# Reading an antibody interface on a flavin reductase

The target is a flavin reductase from Micromonospora: MSVPHTPLRPLWLCRSCAAPWPCAPARLRLLQEYADDRVTLLVHLGGMLHDAAGELHRLHPDDGPTPTQLFTRFLGWAMRSTHPDRVPYPKI

The starting binder is an antibody Fv: VH: QVQLQQWGAGLLKPSETLSLTCAVYGGSLSDSDWSWIRQPPGKGLEWIGEIYDGEEINYNPSLKSRVTMSVDTSKNQFSLKVSSVTAADTAVYFCARVDIENGGMDVWGKGTTVTVSS VL: QSVLTQPPSASGTPGQRVSISCSGSSSNSELFFVWWYQQLPGTAPKLLIFRDDRRPSGVPDRFSGSKSGTSASLAISGLRSEDEADYYCAAIDSRSGSKVFGTGTKVTVL

HC and LC mark the binder's heavy and light chains, and residues with neither label belong to the target. Numbering is sequential along each chain. All structures here, and all gains, losses and ties, are computed rather than measured.

The site centers on a target loop running through Leu11, Ser16 and Pro20 into a helix bearing Ala24 and Arg27. The light chain covers the early part of this loop. CDR-H3 reaches His5, Ser16 and Pro25, while CDR-H2 lies over Ala19, Pro20 and Ala24 and extends to Arg80.

## The aromatic contacts and CDR-H3

HC Ser28→Val + HC Glu101→Asn ranks about level with the start, which remains the reference, the best design so far. HC position 28, in CDR-H1, has no lasting contact with either side chain. In CDR-H3, HC Asn101 loses the hydrogen bond to His5 but keeps the backbone bond to Ser16, suggesting that the His5 bond is dispensable.

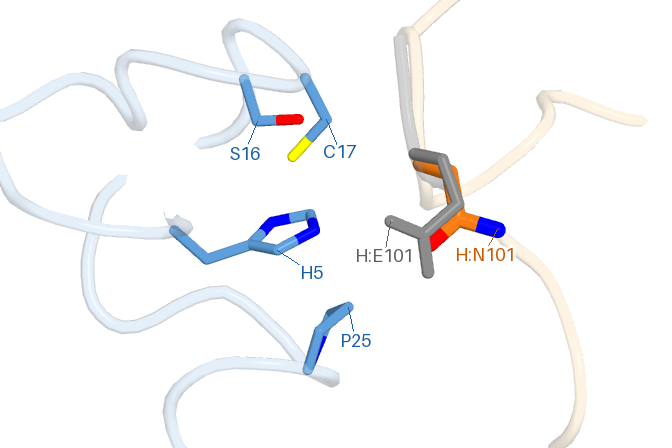
HC Glu101→Asn, with the old side chain gray, the new one orange, and target His5, Ser16, Cys17 and Pro25 blue. Dashes in these pictures mark polar contacts in a single prediction; the description keeps to bonds found in a majority of the models.

HC Tyr52→Trp ranks lower. The tyrosine, in CDR-H2, rests against Ala19 and Pro20, whereas the tryptophan design cannot be placed reliably on the target. The larger indole may not fit this surface.

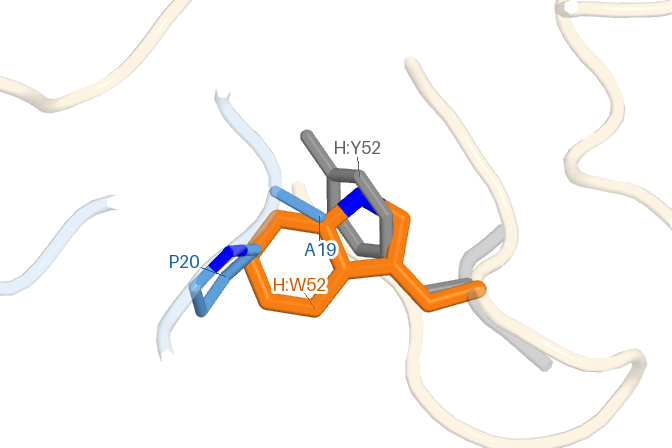
HC Tyr52→Trp, laid onto the reference pose beside Ala19 and Pro20.

For HC Ser30→Thr + LC Phe32→His, the predicted effect is neutral, and the reference stands. Neither residue at HC position 30 steadily engages the target. In CDR-L1, histidine keeps the phenylalanine's contact with Leu11 but gives up Leu8, so a hydrophobic ring seems optional here.

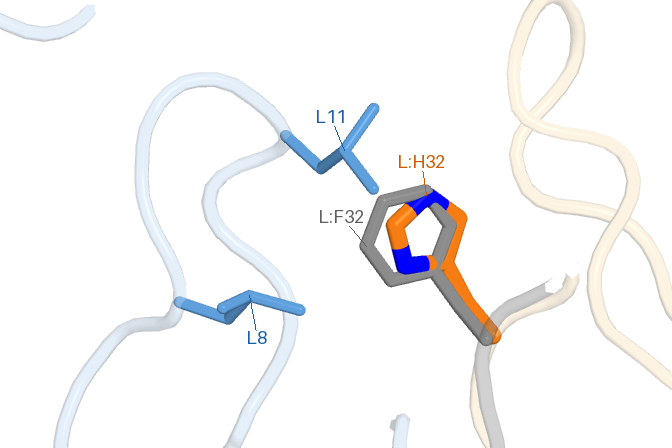
LC Phe32→His beside Leu8 and Leu11.

HC Ile100→Tyr + LC Arg95→Val leaves the ranking essentially unchanged and is not kept. HC Ile100 touches Pro25, while tyrosine also reaches Ala24 and Tyr89, hydrogen-bonding to the latter. LC Val95 preserves the backbone bond to His60, which needs no particular side chain. Elsewhere, HC Asp53 gains contact with Tyr89 and LC Arg51 loses a hydrogen bond to Ser16. A broader footprint need not be a better one.

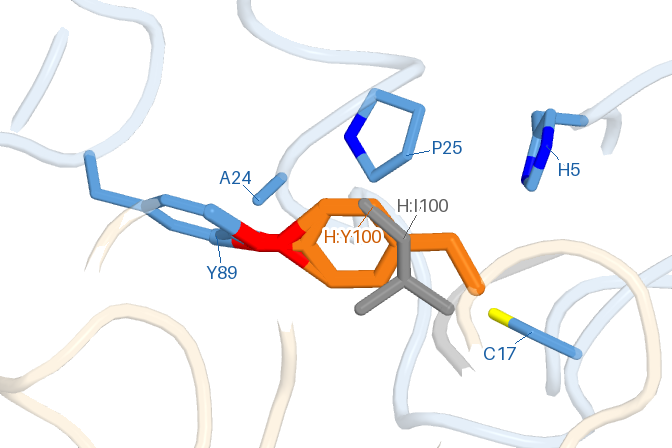
HC Ile100→Tyr among His5, Cys17, Ala24, Pro25 and Tyr89.

## CDR-H2, CDR-H3 and the stretch from Ser16 to Arg27

HC Asp53→Asn is predicted to boost binding greatly and becomes the reference. This CDR-H2 residue moves its packing from Ala24 to Arg27, while HC Glu55 gains Thr72 and HC Ile100 gains Ala24. Asparagine is about the size of aspartate but uncharged. Although an acid might seem a natural partner for Arg27, a neutral amide may settle more easily into a loop that already carries HC Glu55 and HC Glu56.

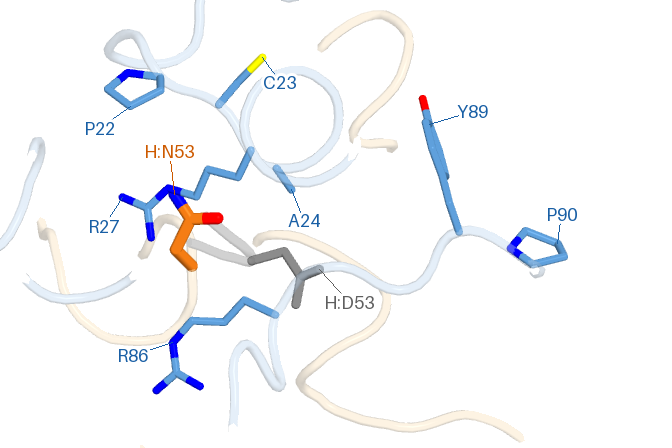
HC Asp53→Asn with Pro22, Cys23, Ala24, Arg27 and nearby target residues.

HC Tyr52→Phe + HC Asn53→Asp ranks far lower. Phenylalanine still covers Ala19 and Pro20, but the aspartate returns from Arg27 to Ala24 and the pose shifts. The newly gained contacts of HC Glu55 and HC Ile100 disappear, as does a salt bridge from HC Glu56 to Arg73. The preceding design points to the reversal as the likely cause, leaving the cost of removing the tyrosine hydroxyl unknown.

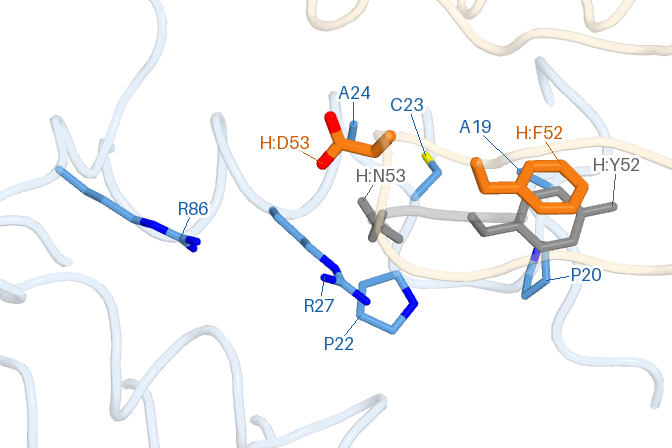
HC Tyr52→Phe + HC Asn53→Asp near Ala19, Pro20, Ala24 and Arg27.

HC Gly54→Pro + HC Gly103→Lys is computed to be highly unfavorable. In the reference, HC Gly54 has no persistent contact and HC Gly103 only grazes Cys17. The mutant has no dependable pose. Proline could distort CDR-H2 and lysine could crowd CDR-H3, but their effects cannot be separated.

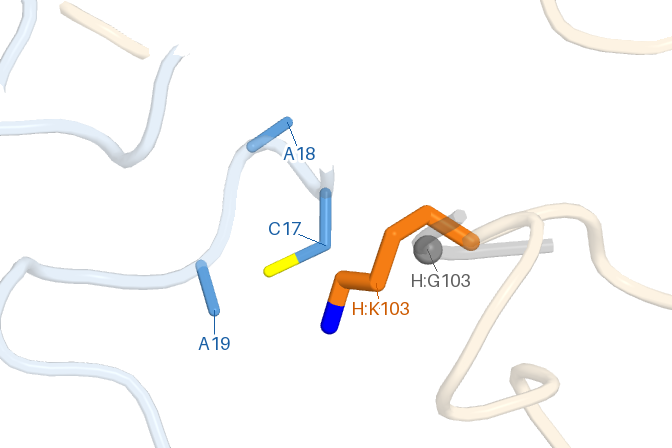
HC Gly103→Lys beside Cys17, Ala18 and Ala19.

The predicted effect of HC Ile100→Glu + HC Gly103→Val is strongly negative. Again the model finds no trustworthy arrangement. A charge may suit the nonpolar Ala24 and Pro25 less well than isoleucine does, or valine may need room near Cys17 that glycine does not.

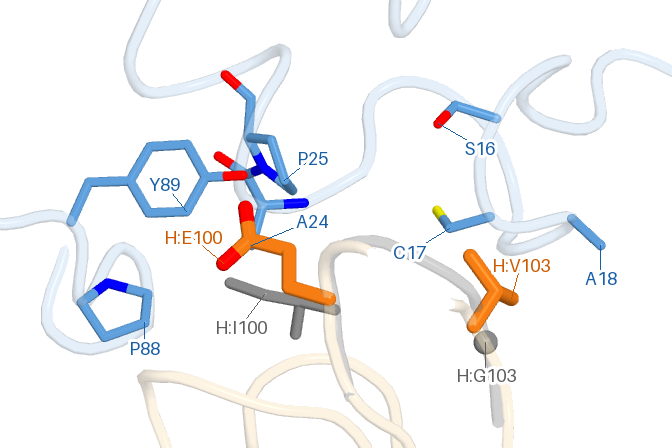
HC Ile100→Glu + HC Gly103→Val, laid onto the reference pose near Cys17, Ala18, Ala24 and Pro25.

HC Gly54→Phe is predicted to diminish binding sharply. The ring finds no steady partner, and packing is lost between HC Asn53 and Arg27, HC Glu55 and Thr72, and HC Ile100 and Ala24. Glycine probably allows a backbone shape that positions its neighbors, which would also fit the proline result.

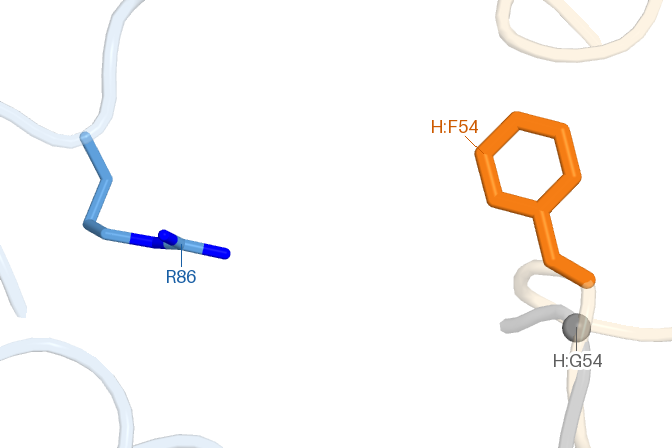
HC Gly54→Phe shown with Arg86.

HC Asn102→Pro + LC Arg54→Thr ranks lower than the reference. Faint contacts vanish at both positions, from HC Asn102 to Ser16 and Cys17 and from LC Arg54, in CDR-L2, to Met1. HC Ile100 trades Ala24 for Cys17 and LC Ile92 gains Leu13, but HC Glu101 loses its backbone bond to Ser16 and HC Glu55 its salt bridge to Arg80. Proline may be reshaping CDR-H3, though it is not tested alone.

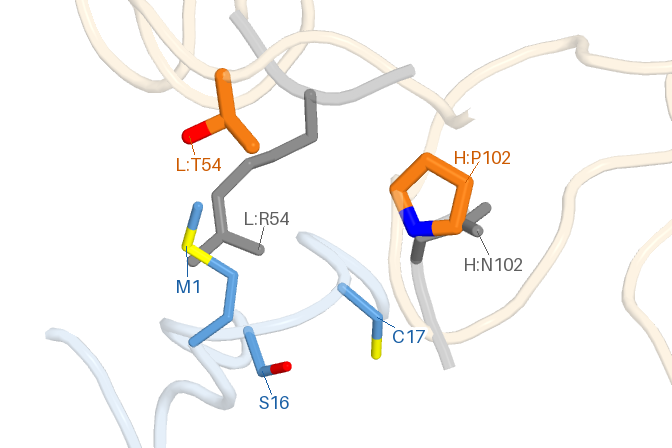
HC Asn102→Pro + LC Arg54→Thr with Met1, Ser16 and Cys17.

With HC Ser32→Met + HC Asn53→Glu, the design ranks much lower. HC position 32, in CDR-H1, has no stable contact before or after. Like aspartate, HC Glu53 sits on Ala24 instead of Arg27. HC Glu55 loses Thr72 and its salt bridge to Arg27, and HC Ile100 loses Ala24. The resemblance suggests that negative charge is unwelcome at HC position 53, although methionine may contribute.

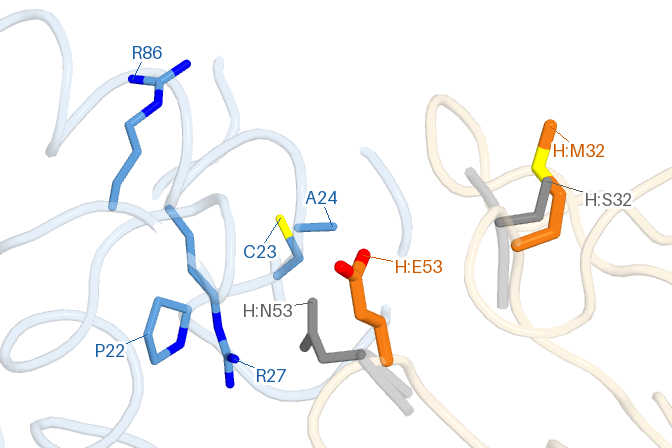
HC Ser32→Met + HC Asn53→Glu near Pro22, Cys23, Ala24 and Arg27.

## The leucine patch and the heavy-chain nonpolar contacts

LC Arg54→Lys + LC Gly97→Met is computed to be favorable, and both mutations enter the reference. The lysine gives up a marginal contact with Met1. In CDR-L3, where glycine had no regular partner, methionine reaches Leu11, Leu13 and His60. Covering these leucines with a flexible nonpolar chain is a plausible source of the gain, but neither mutation is isolated.

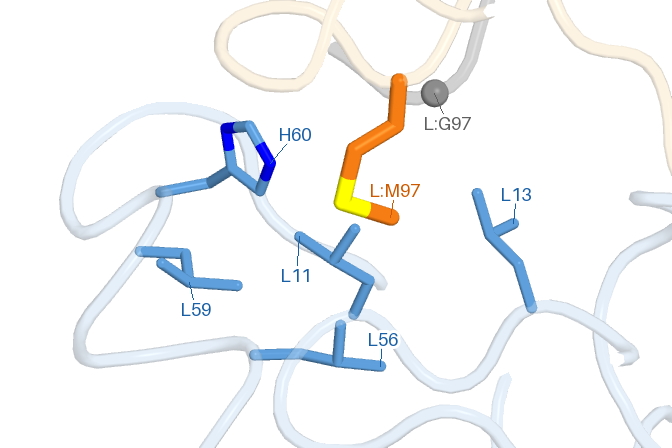
LC Gly97→Met among Leu11, Leu13, Leu56, Leu59 and His60.

HC Ile100→Val + HC Asn102→Asp ranks about the same and is not carried forward. Valine retains the packing against Ala24 and Pro25, and aspartate brushes Ser16 and Cys17 as asparagine does. A smaller hydrophobic residue appears sufficient at HC position 100.

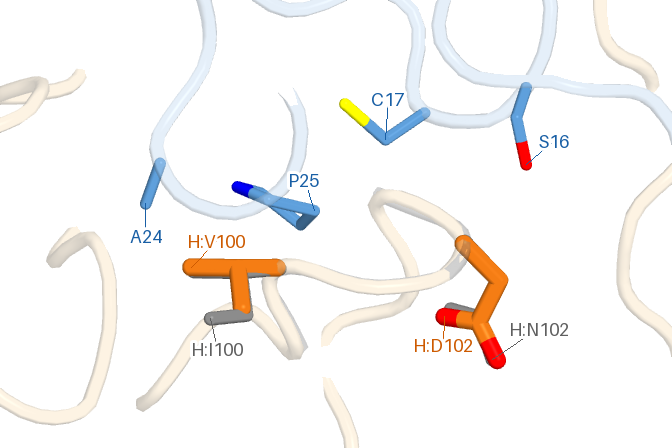
HC Ile100→Val + HC Asn102→Asp beside Ser16, Cys17, Ala24 and Pro25.

HC Glu56→Ile + LC Phe32→Leu has a positive predicted effect and becomes the reference. In CDR-H2, isoleucine keeps Pro20 and replaces the Arg73 salt bridge with packing against Thr72 and Arg73. LC Leu32 loses Leu8 and only skims Leu11. Exposed salt bridges often contribute little, so nonpolar packing along the arginine could be the better trade, though the gain belongs to the pair.

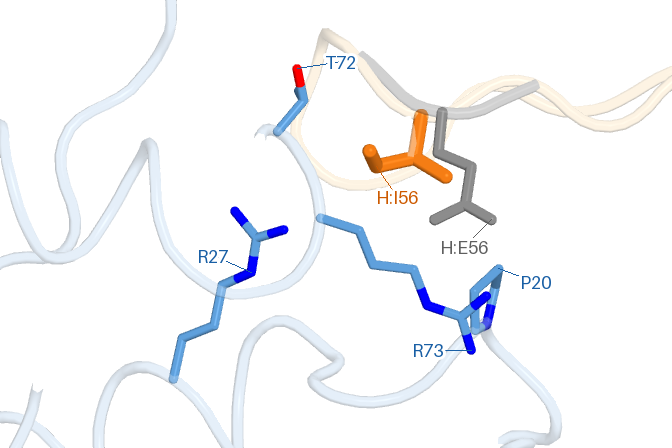
HC Glu56→Ile with Pro20, Arg27, Thr72 and Arg73.

LC Met97→Val is computed to be roughly neutral, so methionine stays. Valine holds Leu13 but no longer reaches Leu11, while LC Ile92 gains contact with Leu13. Covering Leu13 may matter more than side-chain length.

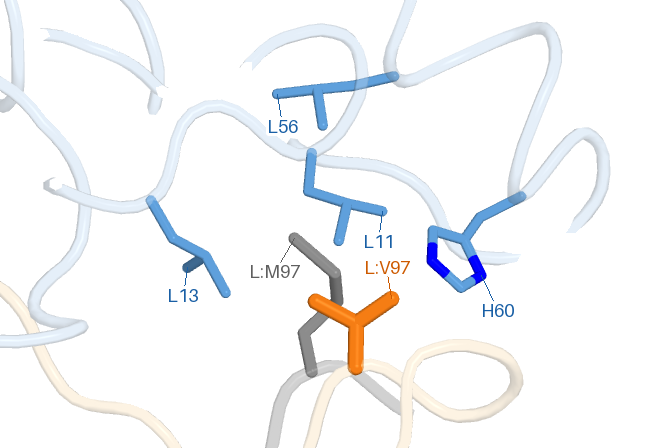
LC Met97→Val beside Leu11, Leu13, Leu56 and His60.

## The whole interface

The best design overall ranks far higher than the start and has a confidently predicted interface. It carries HC Asp53→Asn + HC Glu56→Ile + LC Phe32→Leu + LC Arg54→Lys + LC Gly97→Met.

Its sequence is: VH: QVQLQQWGAGLLKPSETLSLTCAVYGGSLSDSDWSWIRQPPGKGLEWIGEIYNGEIINYNPSLKSRVTMSVDTSKNQFSLKVSSVTAADTAVYFCARVDIENGGMDVWGKGTTVTVSS VL: QSVLTQPPSASGTPGQRVSISCSGSSSNSELLFVWWYQQLPGTAPKLLIFRDDKRPSGVPDRFSGSKSGTSASLAISGLRSEDEADYYCAAIDSRSMSKVFGTGTKVTVL

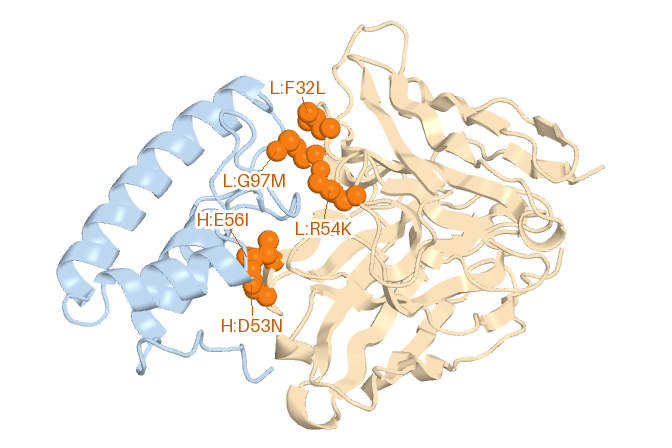
The final complex, with the target pale blue, the binder pale orange, and side chains that differ from the start as orange spheres.

The predictions favor a CDR-H2 with a tyrosine-sized ring at HC 52 over Ala19 and Pro20, neutral asparagine at HC 53, and glycine at HC 54. In the final model, HC Asn53 hydrogen-bonds to the Ala24 backbone, and HC Glu55 bridges Arg27 and Arg80. They also favor uncharged, largely nonpolar side chains at HC 56 against Pro20, Thr72 and Arg73, at HC 100 against Ala24 and Pro25, and at LC 97 against Leu13, though this evidence comes mostly from paired mutations.

Other modelled contacts go untested. LC Phe33, LC Trp35 and LC Ile92 surround Ala18, LC Arg51 bonds to Ser16, and CDR-H1 and the heavy framework meet the target's tail from Tyr89 to Ile92.

The predictions argue against an acid at HC 53, tryptophan at HC 52 and replacing HC Gly54. With less certainty, they also disfavor glutamate at HC 100, proline at HC 102 and added bulk at HC 103.